Mutational analysis of a minibinder against a Paenibacillus antitoxin-domain protein

The target is a Paenibacillus protein containing an antitoxin Xre/MbcA/ParS-like toxin-binding domain, and the sequence used may be only one domain of it. The site combines hydrophobic helical surfaces, several charged side chains and the C-terminal loop.

Target sequence: MELDVFLKAYKEENWKDYLEFCRGANVDYKTQLGEITLPEDIAVVLCYRFGENEATKWLHKQVPALGNIQPKELLSNERGQNILRAVLMRLPD

Starting 66-residue minibinder: SSDEDFTEDDLKFFEDLKKEYDAPPELIDFLKKAVKKHGGTPESRKSIEKIPKIKLELPKVIPLPQ

In silico complex, binder last:
């Protein structure tokens, strides 16, 4: 169920393509959203999907699709960051 | 406003993706927003056409019961 299935499905080449897709829209982004510091690639994609204000809110929500964790909890290590990358690519639209 | 005006090439692009990937309406709507956000150019379509495969290779974001 779990976040491990996202990690197993994560492919760096797909993330690179998705990141280029998001960069193509030339959307404003910030790597600092309140108290949260994001890797630049994650910031670009997150802000593409949500915009800066809604991105901050989403990072603090307990998200039922993720087992009611806050997405910001995934930022603490590289494995969590790759899970977050996979989740961002798969978010419902 | 012309938010819903797509070129014939755009409409064919969406229909081909819908047919090729059995893409659900939500994904098609996401891609339509992406075309508008990226400016509706042939160059932007190249990056956009990769997205259905990427999304379909990932598990759906489905909450656990309880």
């Amino acid at each position: 169920m779990e976040l491990d299935v996202f990690l197993k499905a994560y492919k760096e080449e797909n993330w690179k393509d998705y990141l280029e897709f998001c960069r193509g829209a030339n959307v404003d982004y910030k790597t600092q959203l309140g108290e949260i510091t994001l890797p630049e690639d994650i910031a670009v994609v997150l802000c593409y999907r949500f915009g800066e204000n809604e991105a901050t809110k989403w990072l603090h929500k307990q998200v039922p699709a993720l087992g009611n964790i806050q997405p910001k909890e995934l930022l603490s290590n590289e494995r969590g960051q790759n899970i977050l990358r996979a989740v961002l690519m798969r978010l419902p639209d | 406003s012309s938010d819903e005006d797509f070129t014939e090439d755009d409409l064919k692009f969406f229909e081909d993706l819908k047919k090729e990937y059995d893409a659900p309406p939500e994904l098609i709507d996401f891609l339509k927003k992406a075309v508008k956000k990226h400016g509706g150019t042939p160059e932007s379509r190249k990056s956009i056409e990769k997205i259905p495969k990427i999304k379909l290779e990932l598990p759906k974001v489905i909450p656990l019961p309880q």

All structures are computational models, and effects on binding are predicted from them rather than measured.

Initially, binder Phe30, Ala34 and His38 in helix 2 and Ser47, Ile48 and Ile51 in helix 3 surround target Phe21. Farther along helix 3, binder Leu58, Pro59 and Val61 cover a patch that includes target Val5, Phe6, Ala9 and Arg90. Each mutant is made from, and compared with, the best design so far, called the incumbent. Mutations always refer to the binder.

Against the incumbent, p.Glu26Arg + p.Lys37Asn is predicted to lose on binding. In helix 2, Lys37 lies against target Ala25 and Tyr48 and hydrogen-bonds to the latter's backbone, whereas the shorter asparagine holds no lasting contact. Binder His38 also loses its hydrogen bond to target Tyr48. Position 26, previously free, only grazes target Asp93 as arginine, probably too little to compensate.

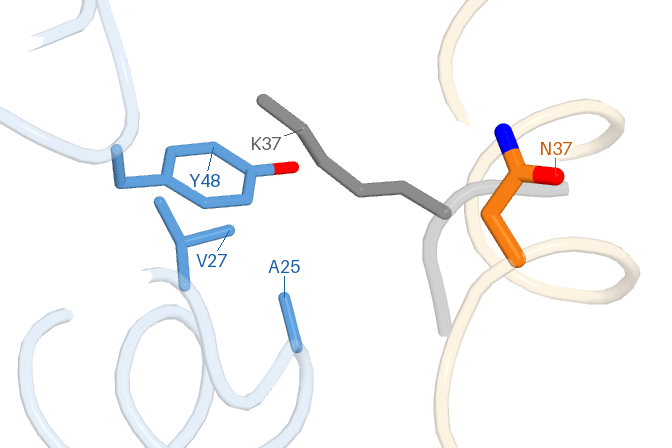
The p.Lys37Asn site, with the old side chain in gray, the new one in orange, and target Ala25, Val27 and Tyr48 in blue. Throughout, dashed lines are the polar contacts of just the one model drawn; only those that persist from model to model count as bonds in the text.

The p.Lys37Arg + p.Glu57Met + p.Leu58Ala mutant looks like a large step backward in the model. It cannot be placed reliably, so its contacts are unknown. Methionine cannot keep the salt bridge from Glu57 to target Lys11, and alanine removes most of the side chain resting on target Ala9, Met89 and Arg90. Neither effect can be separated from the change at position 37.

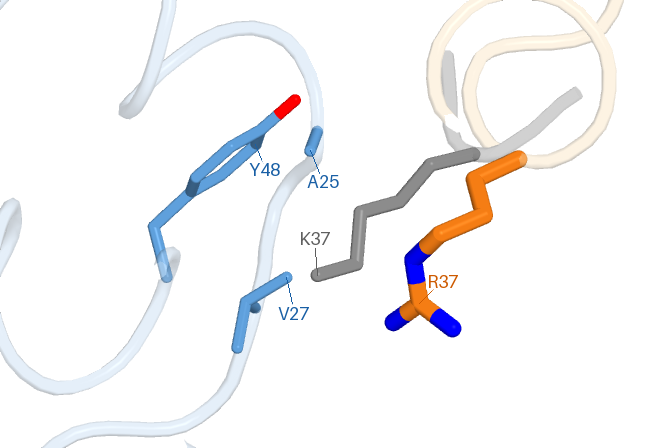
The p.Lys37Arg mutation, overlaid on the incumbent's pose, with target Ala25, Val27 and Tyr48.

In the computational screen, p.Ile51Val + p.Leu64Ala is predicted to weaken binding greatly. No dependable pose emerges. Ile51 sits against target Tyr18 and Phe21, and the smaller valine may fill that aromatic surface less well. Leu64, in the binder's C-terminal loop, has no stable target contact to lose, but its mutation may still contribute.

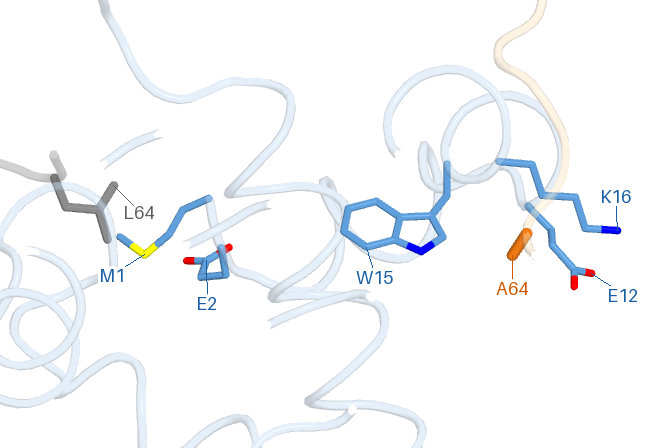
The p.Leu64Ala mutation, overlaid on the incumbent's pose, with target Met1, Glu2, Glu12, Trp15 and Lys16.

Relative to the incumbent, p.Ala34Leu + p.Leu58Met + p.Pro59Val is expected to lose heavily on binding. Its placement is uncertain. Leucine may crowd target Phe21 where Ala34 fits, while the other mutations reshape the binder's surface against target Val5, Phe6, Ala9 and Met89. Keeping these positions nonpolar is apparently not enough.

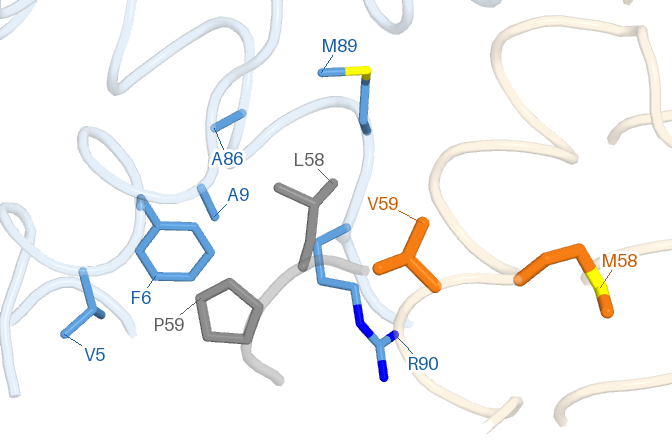
The p.Leu58Met + p.Pro59Val mutations, overlaid on the incumbent's pose, with target Val5, Phe6, Ala9, Met89 and Arg90.

As modelled, the p.His38Asn + p.Val61Asp mutant looks like a step backward. Asn38 stays against target Gly24 and Ala25 and hydrogen-bonds to the backbone of target Phe21, but lacks the histidine's ring packing and its bond to target Tyr48. Asp61 gives up the valine's contacts with target Phe6, Arg90 and Pro92. Binder Ile54 and Leu58 also leave target Met89, and gains elsewhere seem insufficient.

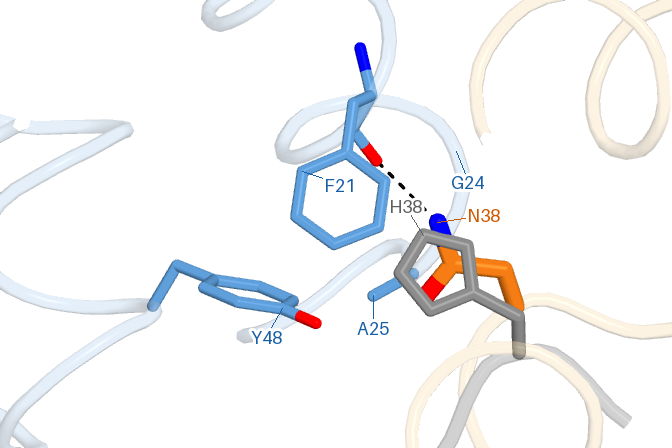
The p.His38Asn site with target Phe21, Gly24, Ala25 and Tyr48.

The combination p.Ala34Phe + p.Ile48Val + p.Leu58Gln is predicted to weaken binding sharply. Without a trustworthy pose, the reasons are conjectural. One side chain facing target Phe21 grows much larger and another shrinks, while a polar amide replaces the leucine beside target Ala9 and Met89. Both hydrophobic patches may suffer.

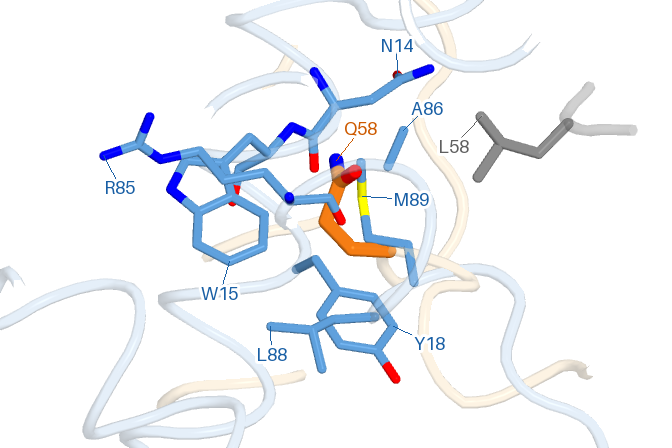
The p.Leu58Gln mutation, overlaid on the incumbent's pose, with target residues including Asn14, Tyr18, Leu88 and Met89.

Against the incumbent, p.Leu27Gln + p.Leu64Gln loses by a wide margin in predicted binding. Neither leucine touches the target consistently; Gln27 now brushes target Asp93, and Gln64 brushes target Val63 and Pro64. Binder His38 loses its packing and hydrogen bond with target Tyr48, which meets binder Phe30 instead. These shifts hardly explain so large a loss, although Leu27 in helix 2 might support the binder's own fold.

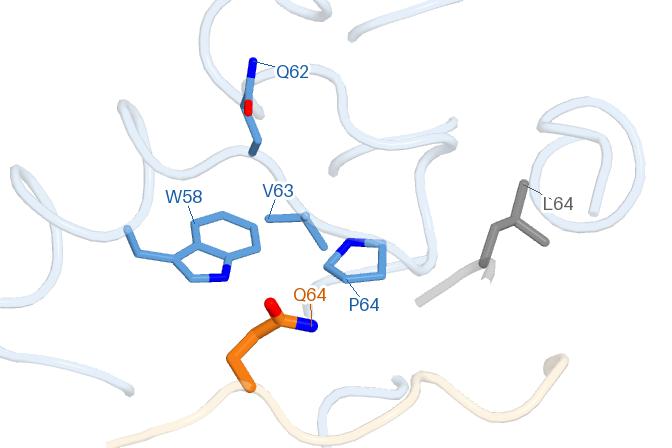
The p.Leu64Gln mutation, with the incumbent overlaid on the new pose, and target Trp58, Gln62, Val63 and Pro64.

The p.Ile54Arg + p.Glu57Ala + p.Pro59Gly mutant looks like a major setback in the calculations. Its binding mode is unresolved. Arginine puts a long, charged chain where Ile54 meets target Asn14 and Met89, and alanine removes the carboxylate paired with target Lys11. Glycine lacks the ring that covers target Val5 and Phe6 and may loosen helix 3.

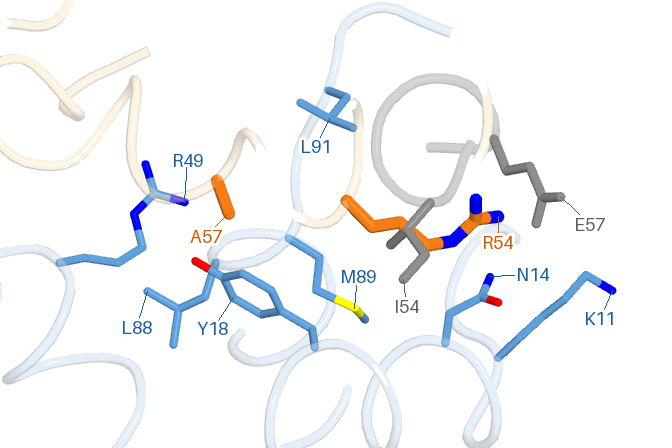
The p.Ile54Arg + p.Glu57Ala sites with target residues including Lys11, Asn14, Tyr18 and Met89.

In the screen, p.Ser47Ala + p.Leu64Ile is predicted to weaken binding severely. The model finds no convincing pose. Ser47 borders target Phe21 and loses only a hydroxyl group, while Leu64 has no regular partner and becomes an isomer. The contacts do not explain this result, and the starting design remains the incumbent.

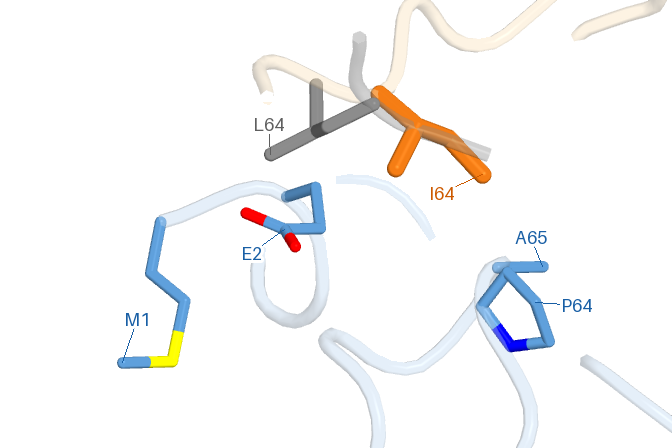
The p.Leu64Ile site with target Met1, Glu2, Pro64 and Ala65.

Against the incumbent, p.Pro59Trp + p.Val61Lys is predicted to win on binding. The pose shifts. Position 59 leaves target Val5 and Phe6, and the tryptophan lies against target Arg90 and hydrogen-bonds to its backbone; a broad indole ring is generally a good partner for arginine. Position 61 moves from target Phe6, Arg90 and Pro92 to Ala9, near the like charge of target Lys11.

Binder Ile62 gains contacts with target Val5 and Ala9 and a backbone hydrogen bond to target Arg90. These gains plausibly outweigh contacts lost with target Ala25, Met89 and Asn14. Neither mutation can be credited alone, and both are carried forward.

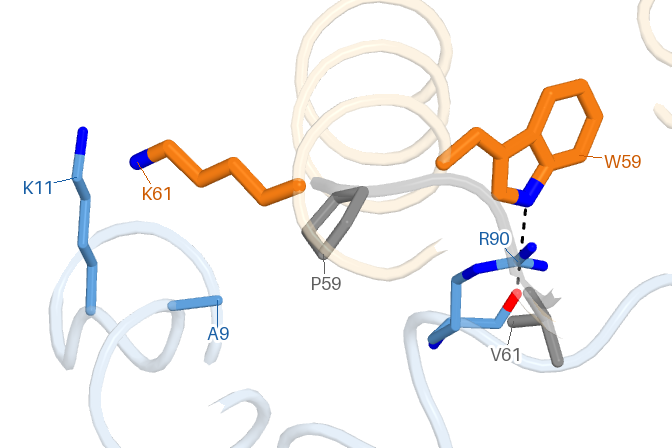
The p.Pro59Trp + p.Val61Lys mutations, with the previous binder overlaid on the new pose, and target Ala9, Lys11 and Arg90.

In predicted binding, the p.Glu57Asp + p.Lys61Glu mutant looks like a wash. The shorter Asp57 loses the salt bridge to target Lys11, while Glu61 keeps the contact with target Ala9 and removes a positive charge near that lysine. The effects may cancel, or both may be small. The incumbent stays.

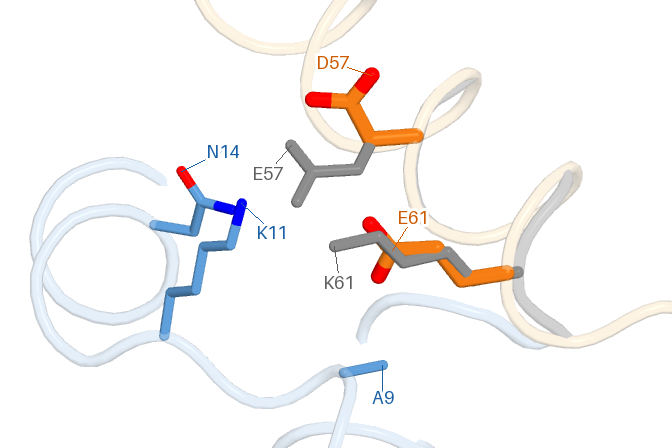
The p.Glu57Asp + p.Lys61Glu sites with target Ala9, Lys11 and Asn14.

The pair p.Ile48Tyr + p.Ile54His is computed to weaken binding greatly. No reliable complex is obtained. In the incumbent, Ile48 touches target Phe21 and Ile54 touches target Asn14. Flat rings bearing polar groups may fit poorly where these branched aliphatic side chains of helix 3 sit.

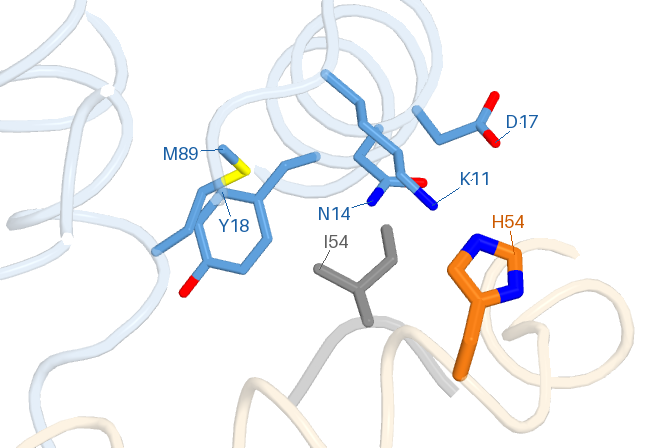
The p.Ile54His mutation, overlaid on the incumbent's pose, with target Lys11, Asn14, Asp17, Tyr18 and Met89.

Compared with the incumbent, p.Lys50Asn + p.Ile62Trp is expected to lose badly on binding. Its pose is too uncertain to assign contacts. Asparagine cannot reproduce the salt bridge from Lys50 to target Asp17. In the binder's loop, Ile62 nestles among target Val5, Phe6, Ala9 and Arg90, where tryptophan may be too bulky.

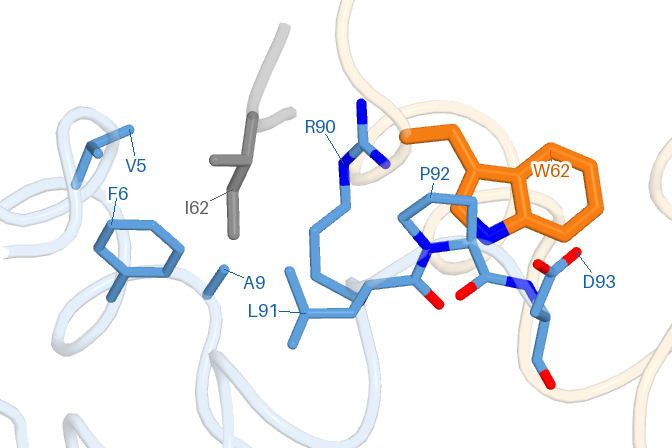
The p.Ile62Trp mutation, overlaid on the incumbent's pose, with target residues including Val5, Phe6, Ala9 and Arg90.

The p.His38Gln + p.Ile51Asp + p.Leu58Trp mutant looks like a large step backward in the model. It has no well-defined placement. Glutamine removes the ring that meets target Phe21 and Tyr48, aspartate would press a charge against target Tyr18 and Phe21, and tryptophan may overfill the space by target Ala9 and Met89. Any of these could contribute.

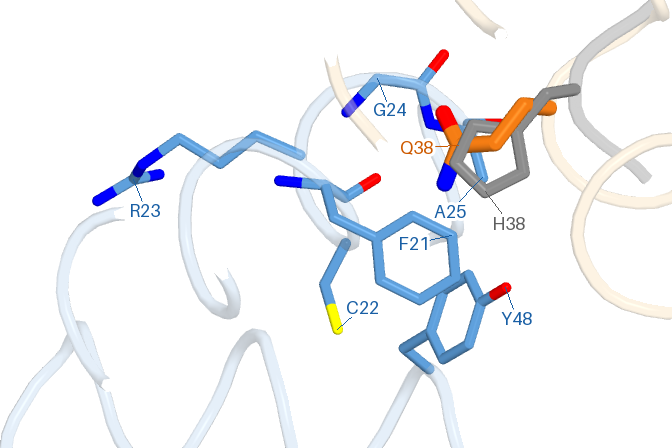
The p.His38Gln mutation, overlaid on the incumbent's pose, with target residues including Phe21, Gly24, Ala25 and Tyr48.

In the screen, p.Phe13Trp + p.Pro52Phe + p.Leu64Lys is predicted to strengthen binding. Positions 13, in helix 1, and 52, in helix 3, have no lasting target contact before or after. Leu64, which in the incumbent rests on target Phe6, Ala65 and Arg90, becomes a lysine that only skims Arg90. Direct contacts therefore do not explain the gain, although replacing a proline could steady helix 3.

Elsewhere, binder Glu26 meets target Pro92, binder Ile51 meets target Asp17, and binder Lys55 forms a salt bridge with target Asp93, while helix 2 sheds some other packing. All three mutations are carried forward.

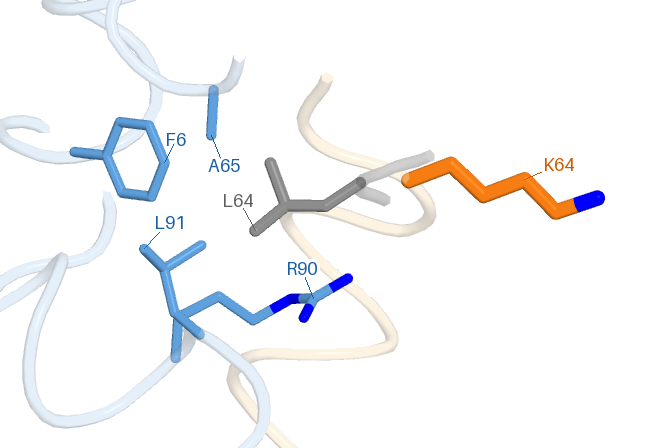
The p.Leu64Lys site with target Phe6, Ala65, Arg90 and Leu91.

Against this incumbent, p.Glu26Leu + p.Lys50Phe + p.Lys61Arg is predicted to lose heavily on binding. Leu26 still touches target Pro92, and Arg61 remains on target Ala9, close to the like charge of Lys11. Phe50 lies against target Asp17 without the former salt bridge, possibly shielding an unpaired carboxylate from water. The salt bridge to target Asp93 passes from binder Lys55 to Lys33, and binder Pro65 leaves target Phe6. No single cause is isolated.

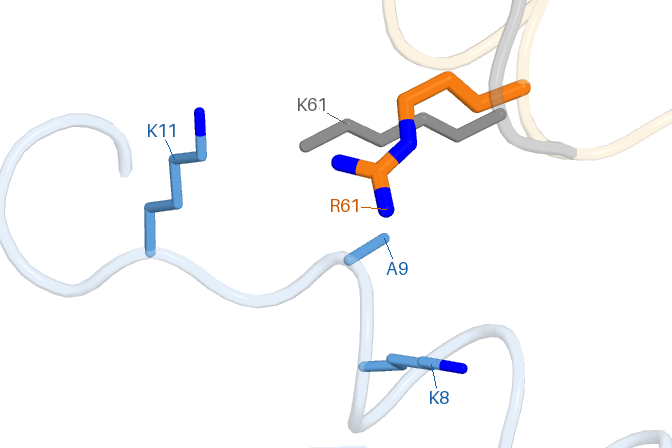
The p.Lys61Arg site with target Lys8, Ala9 and Lys11.

As modelled, the p.Lys50Val + p.Pro63Ser + p.Lys64Phe mutant looks about even with the incumbent. Val50 scarcely reaches target Asp17, and Ser63 loses the proline's backbone hydrogen bond to target Arg90. Phe64 spreads over target Met1, Phe6, Ala65, Arg90 and Leu91, largely taking the place of binder Pro65. This aromatic packing may offset the losses, but the mutations are not retained.

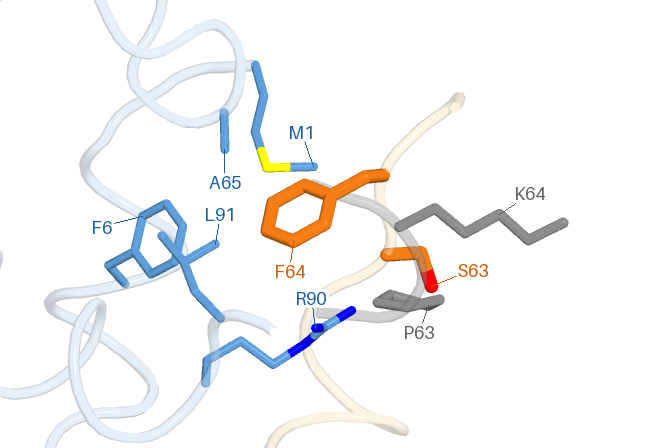
The p.Pro63Ser + p.Lys64Phe sites with target Met1, Phe6, Ala65, Arg90 and Leu91.

The pair p.Ile54Thr + p.Pro65Leu is predicted to leave binding essentially unchanged. Threonine, branched like isoleucine, keeps the contact with target Asn14, and leucine covers target Phe6, Ala65, Arg90 and Leu91 as proline does. Binder Phe30 and Trp59 gain packing on target Asp93 and Pro92, respectively, while binder Gln66 loses its backbone hydrogen bond with target Ala65. The incumbent is kept.

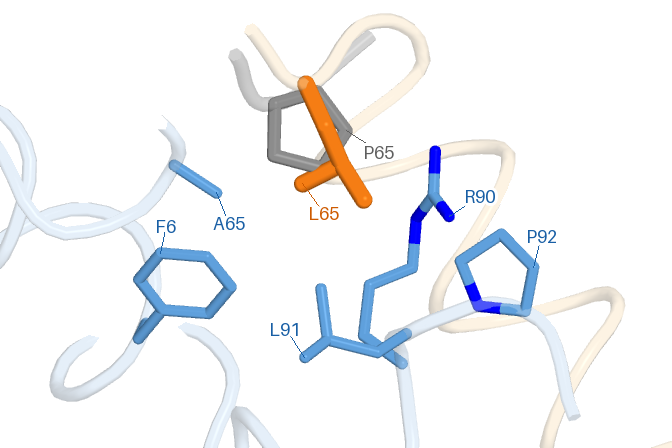
The p.Pro65Leu site with target Phe6, Ala65, Arg90, Leu91 and Pro92.

The best design overall carries p.Phe13Trp + p.Pro52Phe + p.Pro59Trp + p.Val61Lys + p.Leu64Lys. It is predicted to bind far better than the starting design, and its interface is modelled with confidence.

Final sequence: SSDEDFTEDDLKWFEDLKKEYDAPPELIDFLKKAVKKHGGTPESRKSIEKIFKIKLELWKKIPKPQ

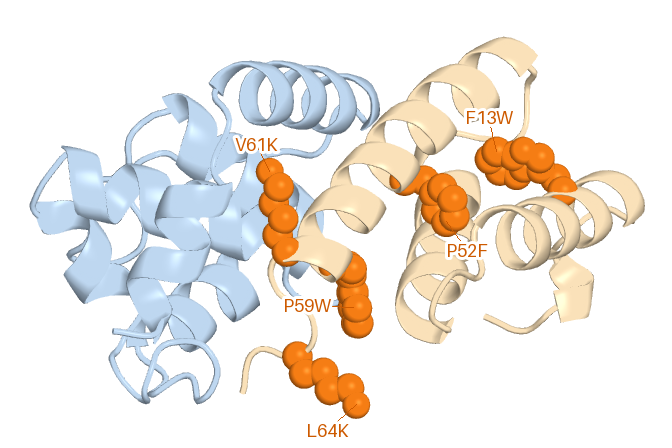
The final complex, with the target in pale blue, the binder in pale orange and side chains that differ from the start as orange spheres.

The predictions favor a binder that covers two largely hydrophobic patches. Around target Tyr18, Phe21 and Tyr48, the preferred arrangement has aromatic Phe30, aliphatic Ile48 and Ile51, and Lys37 and His38 supplying both packing and hydrogen bonds. Around target Phe6, Ala9 and Arg90, it has aliphatic Leu58 and Ile62, aromatic Trp59 and a nonpolar residue at position 65, with the loop backbone hydrogen-bonded to target Arg90. Binder Lys50, Lys55 and Glu57 complement target Asp17, Asp93 and Lys11, although mutants lacking the first or last of these salt bridges can tie.

The predictions disfavor combinations that add bulk at binder positions 34, 48, 58 or 62, shrink or add polarity to the side chains at 48, 51 or 58, or give up the hydrogen bonds to target Tyr48. Position 54 appears to prefer a compact, branched residue. Because every mutant combines mutations, these preferences remain inferences at any single position.